# Fitting a nanobody to a helical face of a DUF4242 protein

The surface this nanobody covers is formed by two helices and their connecting loop in a DUF4242 domain-containing protein from Deinococcus. It mixes hydrophobic side chains with charged and polar ones.

The target sequence: MNVTRHYSDTRTAQGRVRFLIHAGRVSLKAEGPGWHHDSTHATLDEAAIFLAAVDQVPGDLYRQALDELDRQVQFDQTYSGAA

The starting nanobody: QVQLVESGGGLVQPGGSLRLSCAASGFIFAVYAMNWVRQPPGKGLEWVSGINFFGGTLTYADSVEGRFTIIRDNDKKMVYLQMTSLKTEDTAVYYCAKDSGTGRDSPGGPGDLDSEGQGTQVTVSS

The predicted pose of the binder on its target:
């Protein structure tokens, strides 16, 4: 069963950044007025590194997307027992 | 919660070497600059070294340049400080610190730092 997990989904007035997990791969979807990026990565870390290189993502959106992503990582630590 | 766990400190003679380790969790390690800071006895915190995300830029305080090397391993979520030619002045509690800025905006260095670890004691004595 291939279920897409919406790992994080950040929306601001400047655009949207999503990290999706499906079939063991991570999709990074980033978009805003007049631009978008869609990419697939082997790991969450690789996707986050790629997001840092997407110049079209405004600084505030980038910061909020990282904060949301970090919060989800901390949530997984707490409830999954993994460090 | 950001967690940083330092280890590898100890007692060493002047001229000796130590390698400090820092295990990181609770954040996407690979996209943040990481730093080492230290607190000598009876003094405030002193920045020692920094490394930007991806490890492309290494920075050092003048007092340690040429003797200390900062290293990161993004796969293991570890930061290291390789210390050589140790002096009594290097005696301090050493802390690993995550930069408070975002990855692409944070080159590493003396700036906004989160200090979340308990530290590891380095004592350089004859």
């Amino acid at each position: 069963m291939n279920v897409t997990r919406h790992y994080s989904d950040t929306r601001t007035a400047q655009g949207r950044v999503r990290f999706l997990i499906h079939a063991g791969r991570v999709s990074l979807k980033a978009e805003g007025p007049g631009w978008h990026h869609d990419s697939t990565h082997a790991t969450l870390d690789e996707a986050a590194i790629f997001l840092a290189a997407v110049d079209q993502v405004p600084g505030d959106l980038y910061r909020q997307a990282l904060d949301e992503l970090d919060r989800q990582v901390q949530f997984d630590q707490t409830y999954s027992g993994a460090a | 919660q950001v967690q940083l766990v330092e280890s590898g400190g100890g007692l060493v003679q002047p001229g000796g070497s130590l390698r400090l380790s820092c295990a990181a969790s609770g954040f996407i390690f690979a996209v943040y600059a990481m730093n080492w800071v230290r607190q000598p006895p009876g003094k405030g915190l002193e920045w020692v070294s920094g490394i930007n995300f991806f490890g492309g830029t290494l920075t050092y305080a003048d007092s340690v340049e040429g003797r200390f090397t900062i290293i990161r391993d993004n796969d293991k979520k570890m930061v290291y400080l390789q210390m050589t030619s140790l002096k009594t002045e290097d005696t301090a509690v050493y802390y690993c610190a995550k930069d408070s800025g975002t990855g692409r905006d944070s080159p590493g260095g003396p700036g906004d730092l989160d200090s979340e670890g308990q530290g590891t004691q380095v004592t350089v004595s004859s």

Every structure and binding verdict here comes from a computed interface, not from measurement. Residues are numbered sequentially along each chain, not by an antibody scheme. All mutations are in the binder, and each variant is built on and compared with the incumbent, the best design so far.

## CDR1 and CDR3 against the helices and loop

The binder's Ile28 rests against target Leu44, Leu69 and Val73, and its backbone hydrogen-bonds to target Asp70. Would Ile28→His count as affinity maturation? No, it erodes predicted affinity. The variant has no reliable pose, but a polar ring probably suits this aliphatic patch poorly.

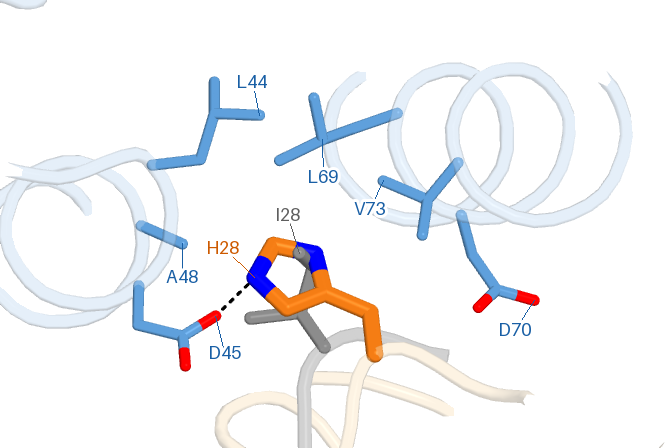
Ile28→His, with the old side chain gray, the new one orange, and target residues including Leu44, Leu69 and Val73 blue. The close-ups each come from a single predicted structure, whose polar contacts are dashed; the text goes by what most predictions agree on, which may be fewer bonds.

The binder's Arg104 lies against target Ala52 and Tyr62 and hydrogen-bonds to the backbone of target Val54 and Val57. Does Arg104→Ser weaken or strengthen binding? It weakens it in the prediction. The new pose is uncertain, though serine is presumably too short to reach that backbone.

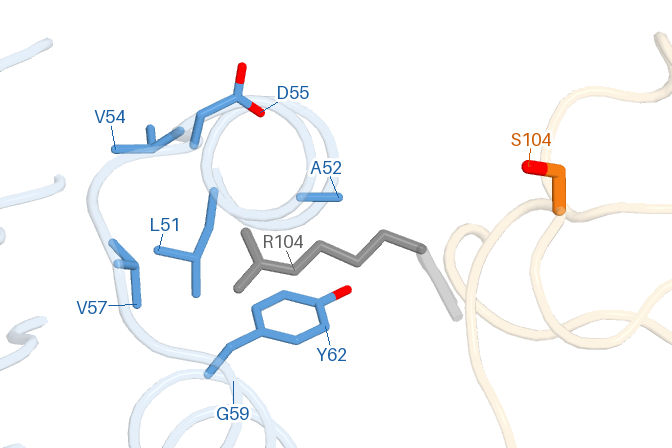
Arg104→Ser laid onto the earlier design's pose, near target Ala52, Val54, Val57 and Tyr62.

The binder's Tyr32 touches target Asp70 and hydrogen-bonds to it. Is the Tyr32→Asn variant a stronger binder than the incumbent? No, it is predicted to be equivalent. Asparagine makes no lasting contact, so the tyrosine appears dispensable in this design.

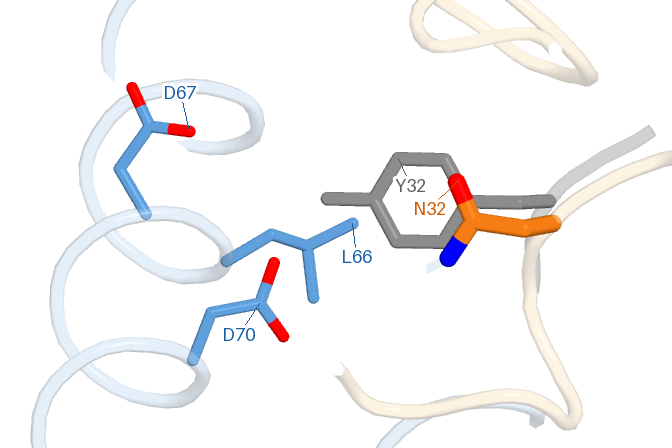
Tyr32→Asn beside target Leu66, Asp67 and Asp70.

The binder's Ala30 sits on target Ile49. Would Ala30→Phe mature affinity? No, computed affinity falls. The nanobody can no longer be placed with confidence, perhaps because the ring needs more room than the helix leaves.

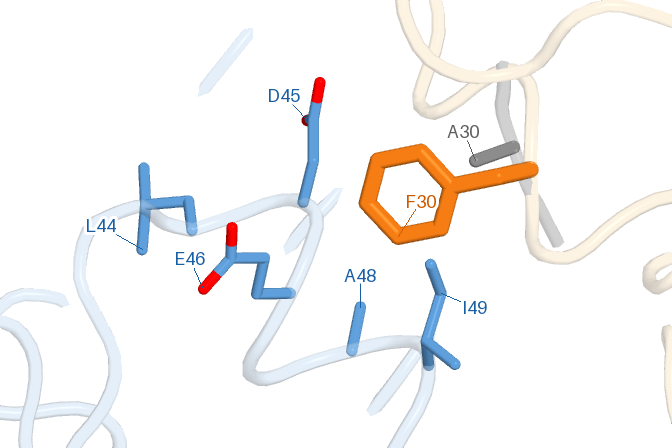
Ala30→Phe near target Asp45, Glu46 and Ile49.

Tyr32→Trp/Gly103→Met replaces both the tyrosine bonded to target Asp70 and a glycine that grazes target Tyr62 and Leu66. Does this pair weaken or strengthen binding? Neither; modelled binding is steady. Tryptophan keeps the hydrogen bond and lies against target Leu66 and Asp70, while methionine reaches target Ala52. The mutations may each be neutral, or they may cancel.

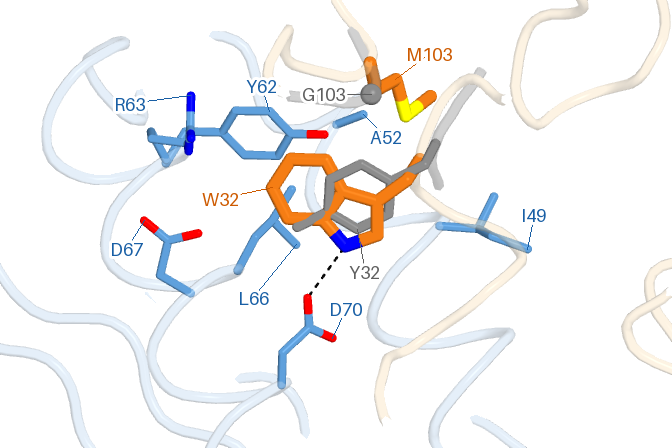
Tyr32→Trp/Gly103→Met with target Ala52, Tyr62, Leu66 and Asp70.

Gly103→Ala adds only a methyl group to that same glycine. Is this variant stronger than the incumbent? Yes, it is predicted to be stronger, and it replaces the starting design. Alanine only brushes target Ala52 and Tyr62, but contacts shift elsewhere. Binder Asp105 gains a salt bridge to target Arg63, and the backbone of binder Gly26 bonds to target Gln77. Meanwhile, binder Phe53 leaves target Ala52, and binder Thr102 leaves target Arg63. Alanine may help by narrowing the shapes CDR3 can adopt.

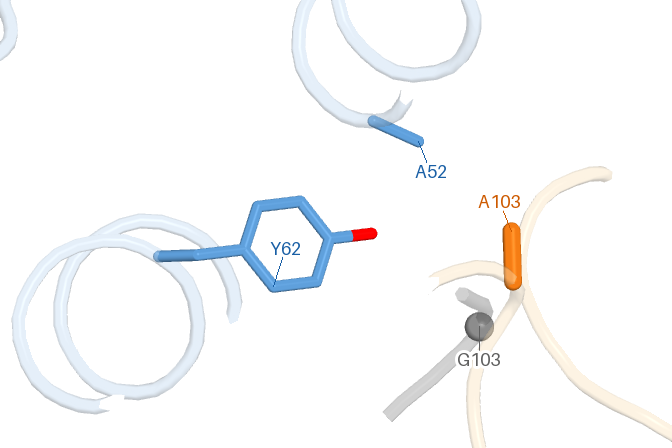
Gly103→Ala beside target Ala52 and Tyr62.

## Around the target's Ile49

The binder's Phe54 leans on target Ile49. Would Phe54→Met be an affinity-maturing change? No, predicted affinity stays flat. Methionine finds no stable contact, which suggests that the ring contributes little overall.

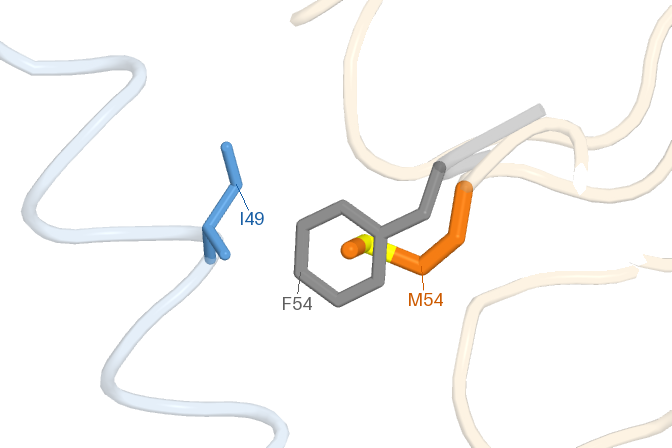
Phe54→Met beside target Ile49.

The binder's Val31 nestles among target Ala48, Ile49 and Leu66. Does Val31→Ile weaken or strengthen binding? It greatly weakens predicted binding, and no trustworthy pose emerges. The likely reason is that valine already fills the space between the helices, where even one more carbon is too much.

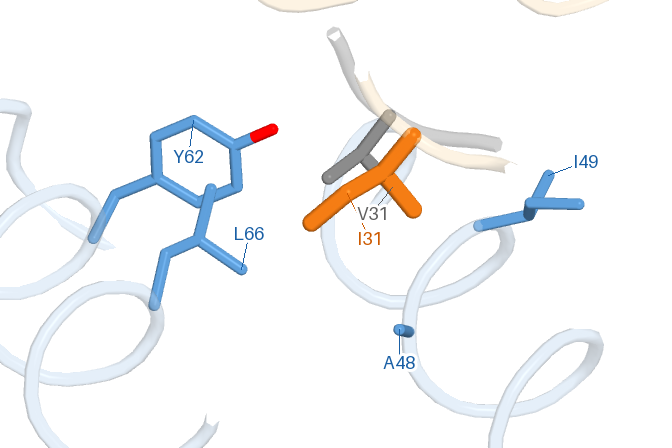
Val31→Ile among target Ala48, Ile49, Tyr62 and Leu66.

Val31→Ile/Asp105→Thr enlarges the same valine and also removes the aspartate paired with target Arg63. Is this variant stronger than the incumbent? No, it is computed to be weaker. The setback is smaller than with Val31→Ile alone, but without a dependable pose the contacts cannot say why.

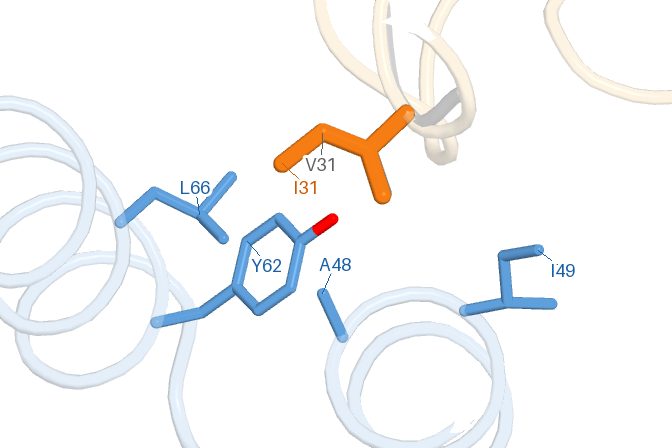
The Val31→Ile mutation of the pair, with target Ala48, Ile49, Tyr62 and Leu66.

Ala30→Pro/Leu58→Thr changes the alanine on target Ile49 and a leucine with no regular target contact. Would this pair mature affinity? Yes, predicted affinity rises, and both mutations enter the incumbent. Proline touches target Asp45 as well as Ile49, binder Ile28 gives up a contact with that aspartate, and the threonine stays out of contact. Proline might stiffen CDR1, or threonine might act indirectly; this variant cannot separate the two.

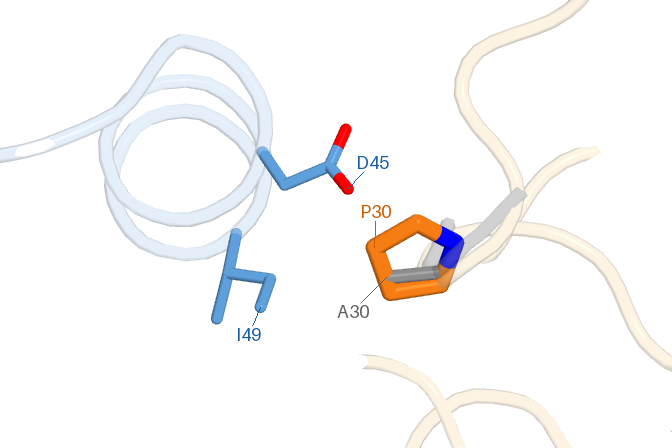
The Ala30→Pro mutation of the pair, beside target Asp45 and Ile49.

## The rim of the interface

The binder's Gly26 hydrogen-bonds through its backbone to target Gln74. Does Gly26→Ile weaken or strengthen binding? It weakens modelled binding sharply, leaving the pose unresolved. Glycine allows backbone angles and close approaches that a branched residue resists, and either could matter here.

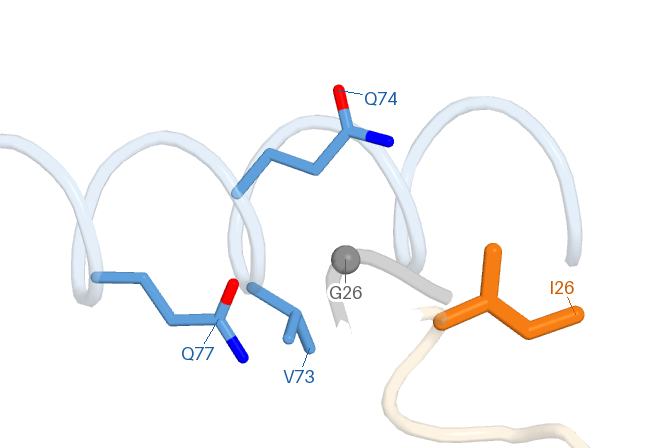
Gly26→Ile near target Val73, Gln74 and Gln77.

Phe54→Asp/Gly101→Arg puts charges in place of the ring on target Ile49 and a glycine that skims target Arg63. Is this variant a stronger binder than the incumbent? Yes, it is predicted to be far stronger, and both mutations are carried forward. Neither new side chain holds a persistent target contact. Elsewhere, binder Thr102 gains a hydrogen bond to target Tyr62 and binder Arg104 settles against target Val57, while binder Ile28 loses touch with target Leu66. CDR3 may be better seated, but the contacts do not reveal which mutation is responsible.

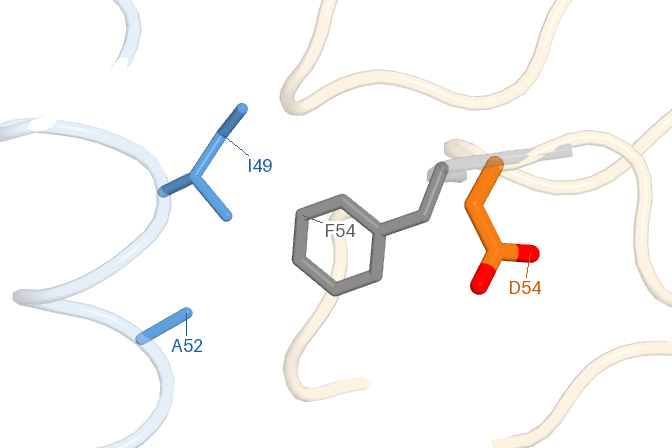
The Phe54→Asp mutation of the pair, near target Ile49 and Ala52.

The binder's Pro30 now rests on target Asp45 and Ile49. Would the reversal Pro30→Ala mature affinity? No, computed affinity stays level, and the incumbent keeps its proline. Alanine touches the same residues, although binder Thr102 loses its packing against target Tyr62. Proline thus seems unnecessary in this background, a caution against crediting it with the earlier gain.

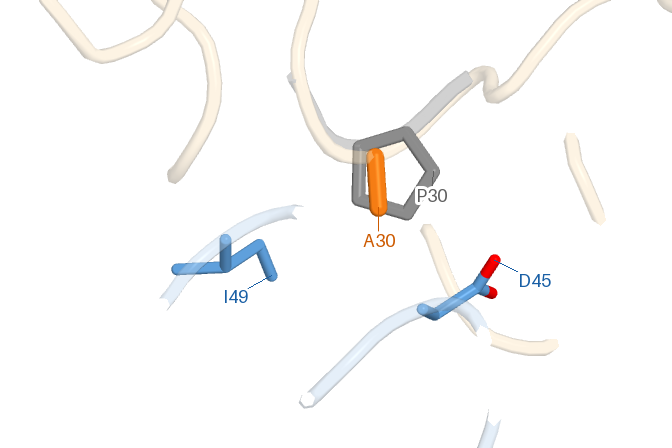
Pro30→Ala beside target Asp45 and Ile49.

## Polar contacts on the second helix and the loop

The binder's Tyr32 now lies against target Leu66 and Asp70, still bonded to the aspartate, while the backbone of binder Ser100 bonds to target Arg63. Does Tyr32→Lys/Ser100→Met weaken or strengthen binding? It weakens predicted binding severely. Lysine forms a salt bridge with target Asp70, but methionine has no steady partner. Binder Ile28 also parts from target Leu44, and binder Thr102 from target Tyr62. The new charge pair apparently cannot repay these losses, though neither mutation can be blamed alone.

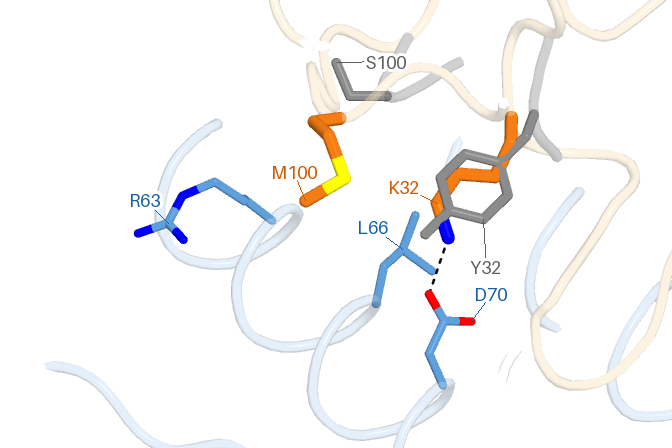
Tyr32→Lys/Ser100→Met with target Arg63, Leu66 and Asp70.

Tyr32→Phe keeps that ring and removes only the hydroxyl that bonds to target Asp70. Is this variant stronger than the incumbent? No, it is expected to be weaker. Phenylalanine makes only glancing contact with target Arg63 and Asp70, and binder Arg104 loses its packing against target Val57. Since asparagine is tolerated in the starting design, the hydrogen bond is not always essential. A wholly nonpolar ring may sit badly beside the aspartate, or the bond may matter more in this incumbent.

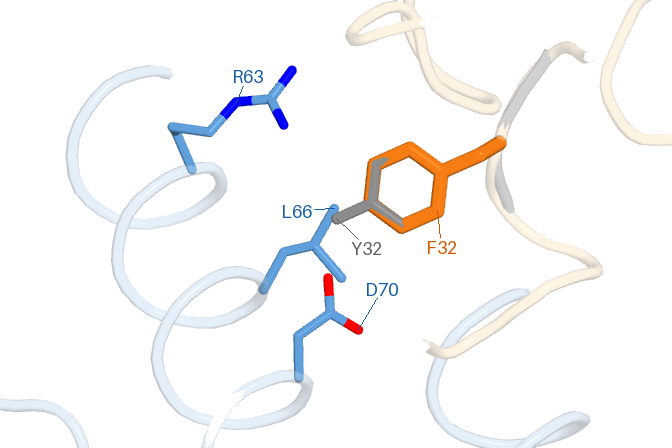
Tyr32→Phe near target Arg63, Leu66 and Asp70.

The binder's Arg104 by now bonds to the backbone of target Ala52, Val54 and Val57, and lies along target Ala52, Val57 and Tyr62. Would Arg104→Ser mature affinity in this setting? No, it erodes predicted affinity heavily. Serine still touches target Ala52 and Tyr62, but the backbone bonds vanish, as does the bond from binder Thr102 to target Tyr62. Binder Ile28 regains target Leu66. Arginine's long reach and hydrogen-bond donors probably anchor this end of the interface.

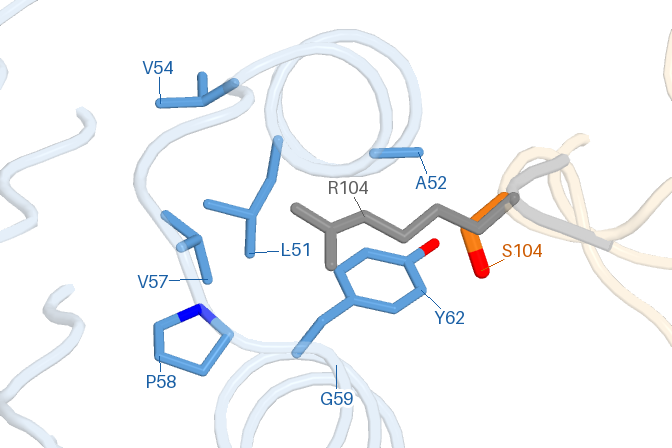
Arg104→Ser with target Ala52, Val54, Val57 and Tyr62.

## The whole interface

The best design carries Ala30→Pro/Phe54→Asp/Leu58→Thr/Gly101→Arg/Gly103→Ala. Its interface is confidently modelled, and it is predicted to bind far better than the starting nanobody.

Its sequence: QVQLVESGGGLVQPGGSLRLSCAASGFIFPVYAMNWVRQPPGKGLEWVSGINFDGGTTTYADSVEGRFTIIRDNDKKMVYLQMTSLKTEDTAVYYCAKDSRTARDSPGGPGDLDSEGQGTQVTVSS

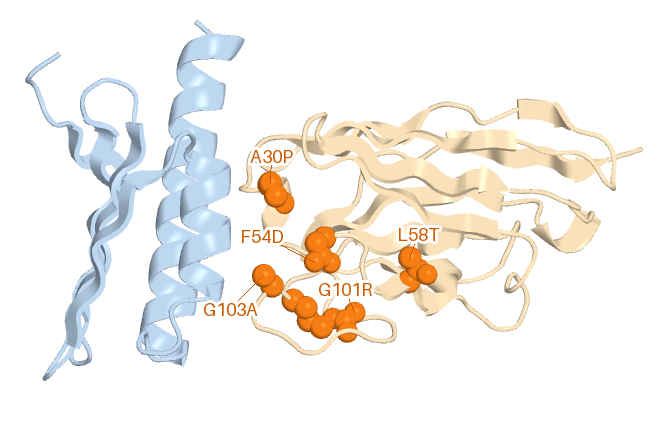
The final complex, with the target pale blue, the binder pale orange, and side chains that differ from the start as orange spheres.

In CDR1, the predictions favor a close fit to the helices: glycine at 26, a hydrophobic isoleucine at 28 against target Leu44, Leu69 and Val73, a compact proline or alanine at 30, and valine at 31. Tyrosine suits position 32, where it offers target Asp70 a hydrogen bond.

In CDR3, they favor Arg104 reaching the backbone of the target's loop, accompanied by binder Thr102 on target Tyr62 and the backbone of binder Ser100 on target Arg63. They also favor binder residues with little direct contact: Ala103, Asp54 together with Arg101, and Thr58, which is only introduced alongside Pro30.

They disfavor added bulk at binder positions 26 and 31, histidine at 28, phenylalanine at 30 or 32, lysine at 32 combined with methionine at 100, and a short side chain such as serine at 104.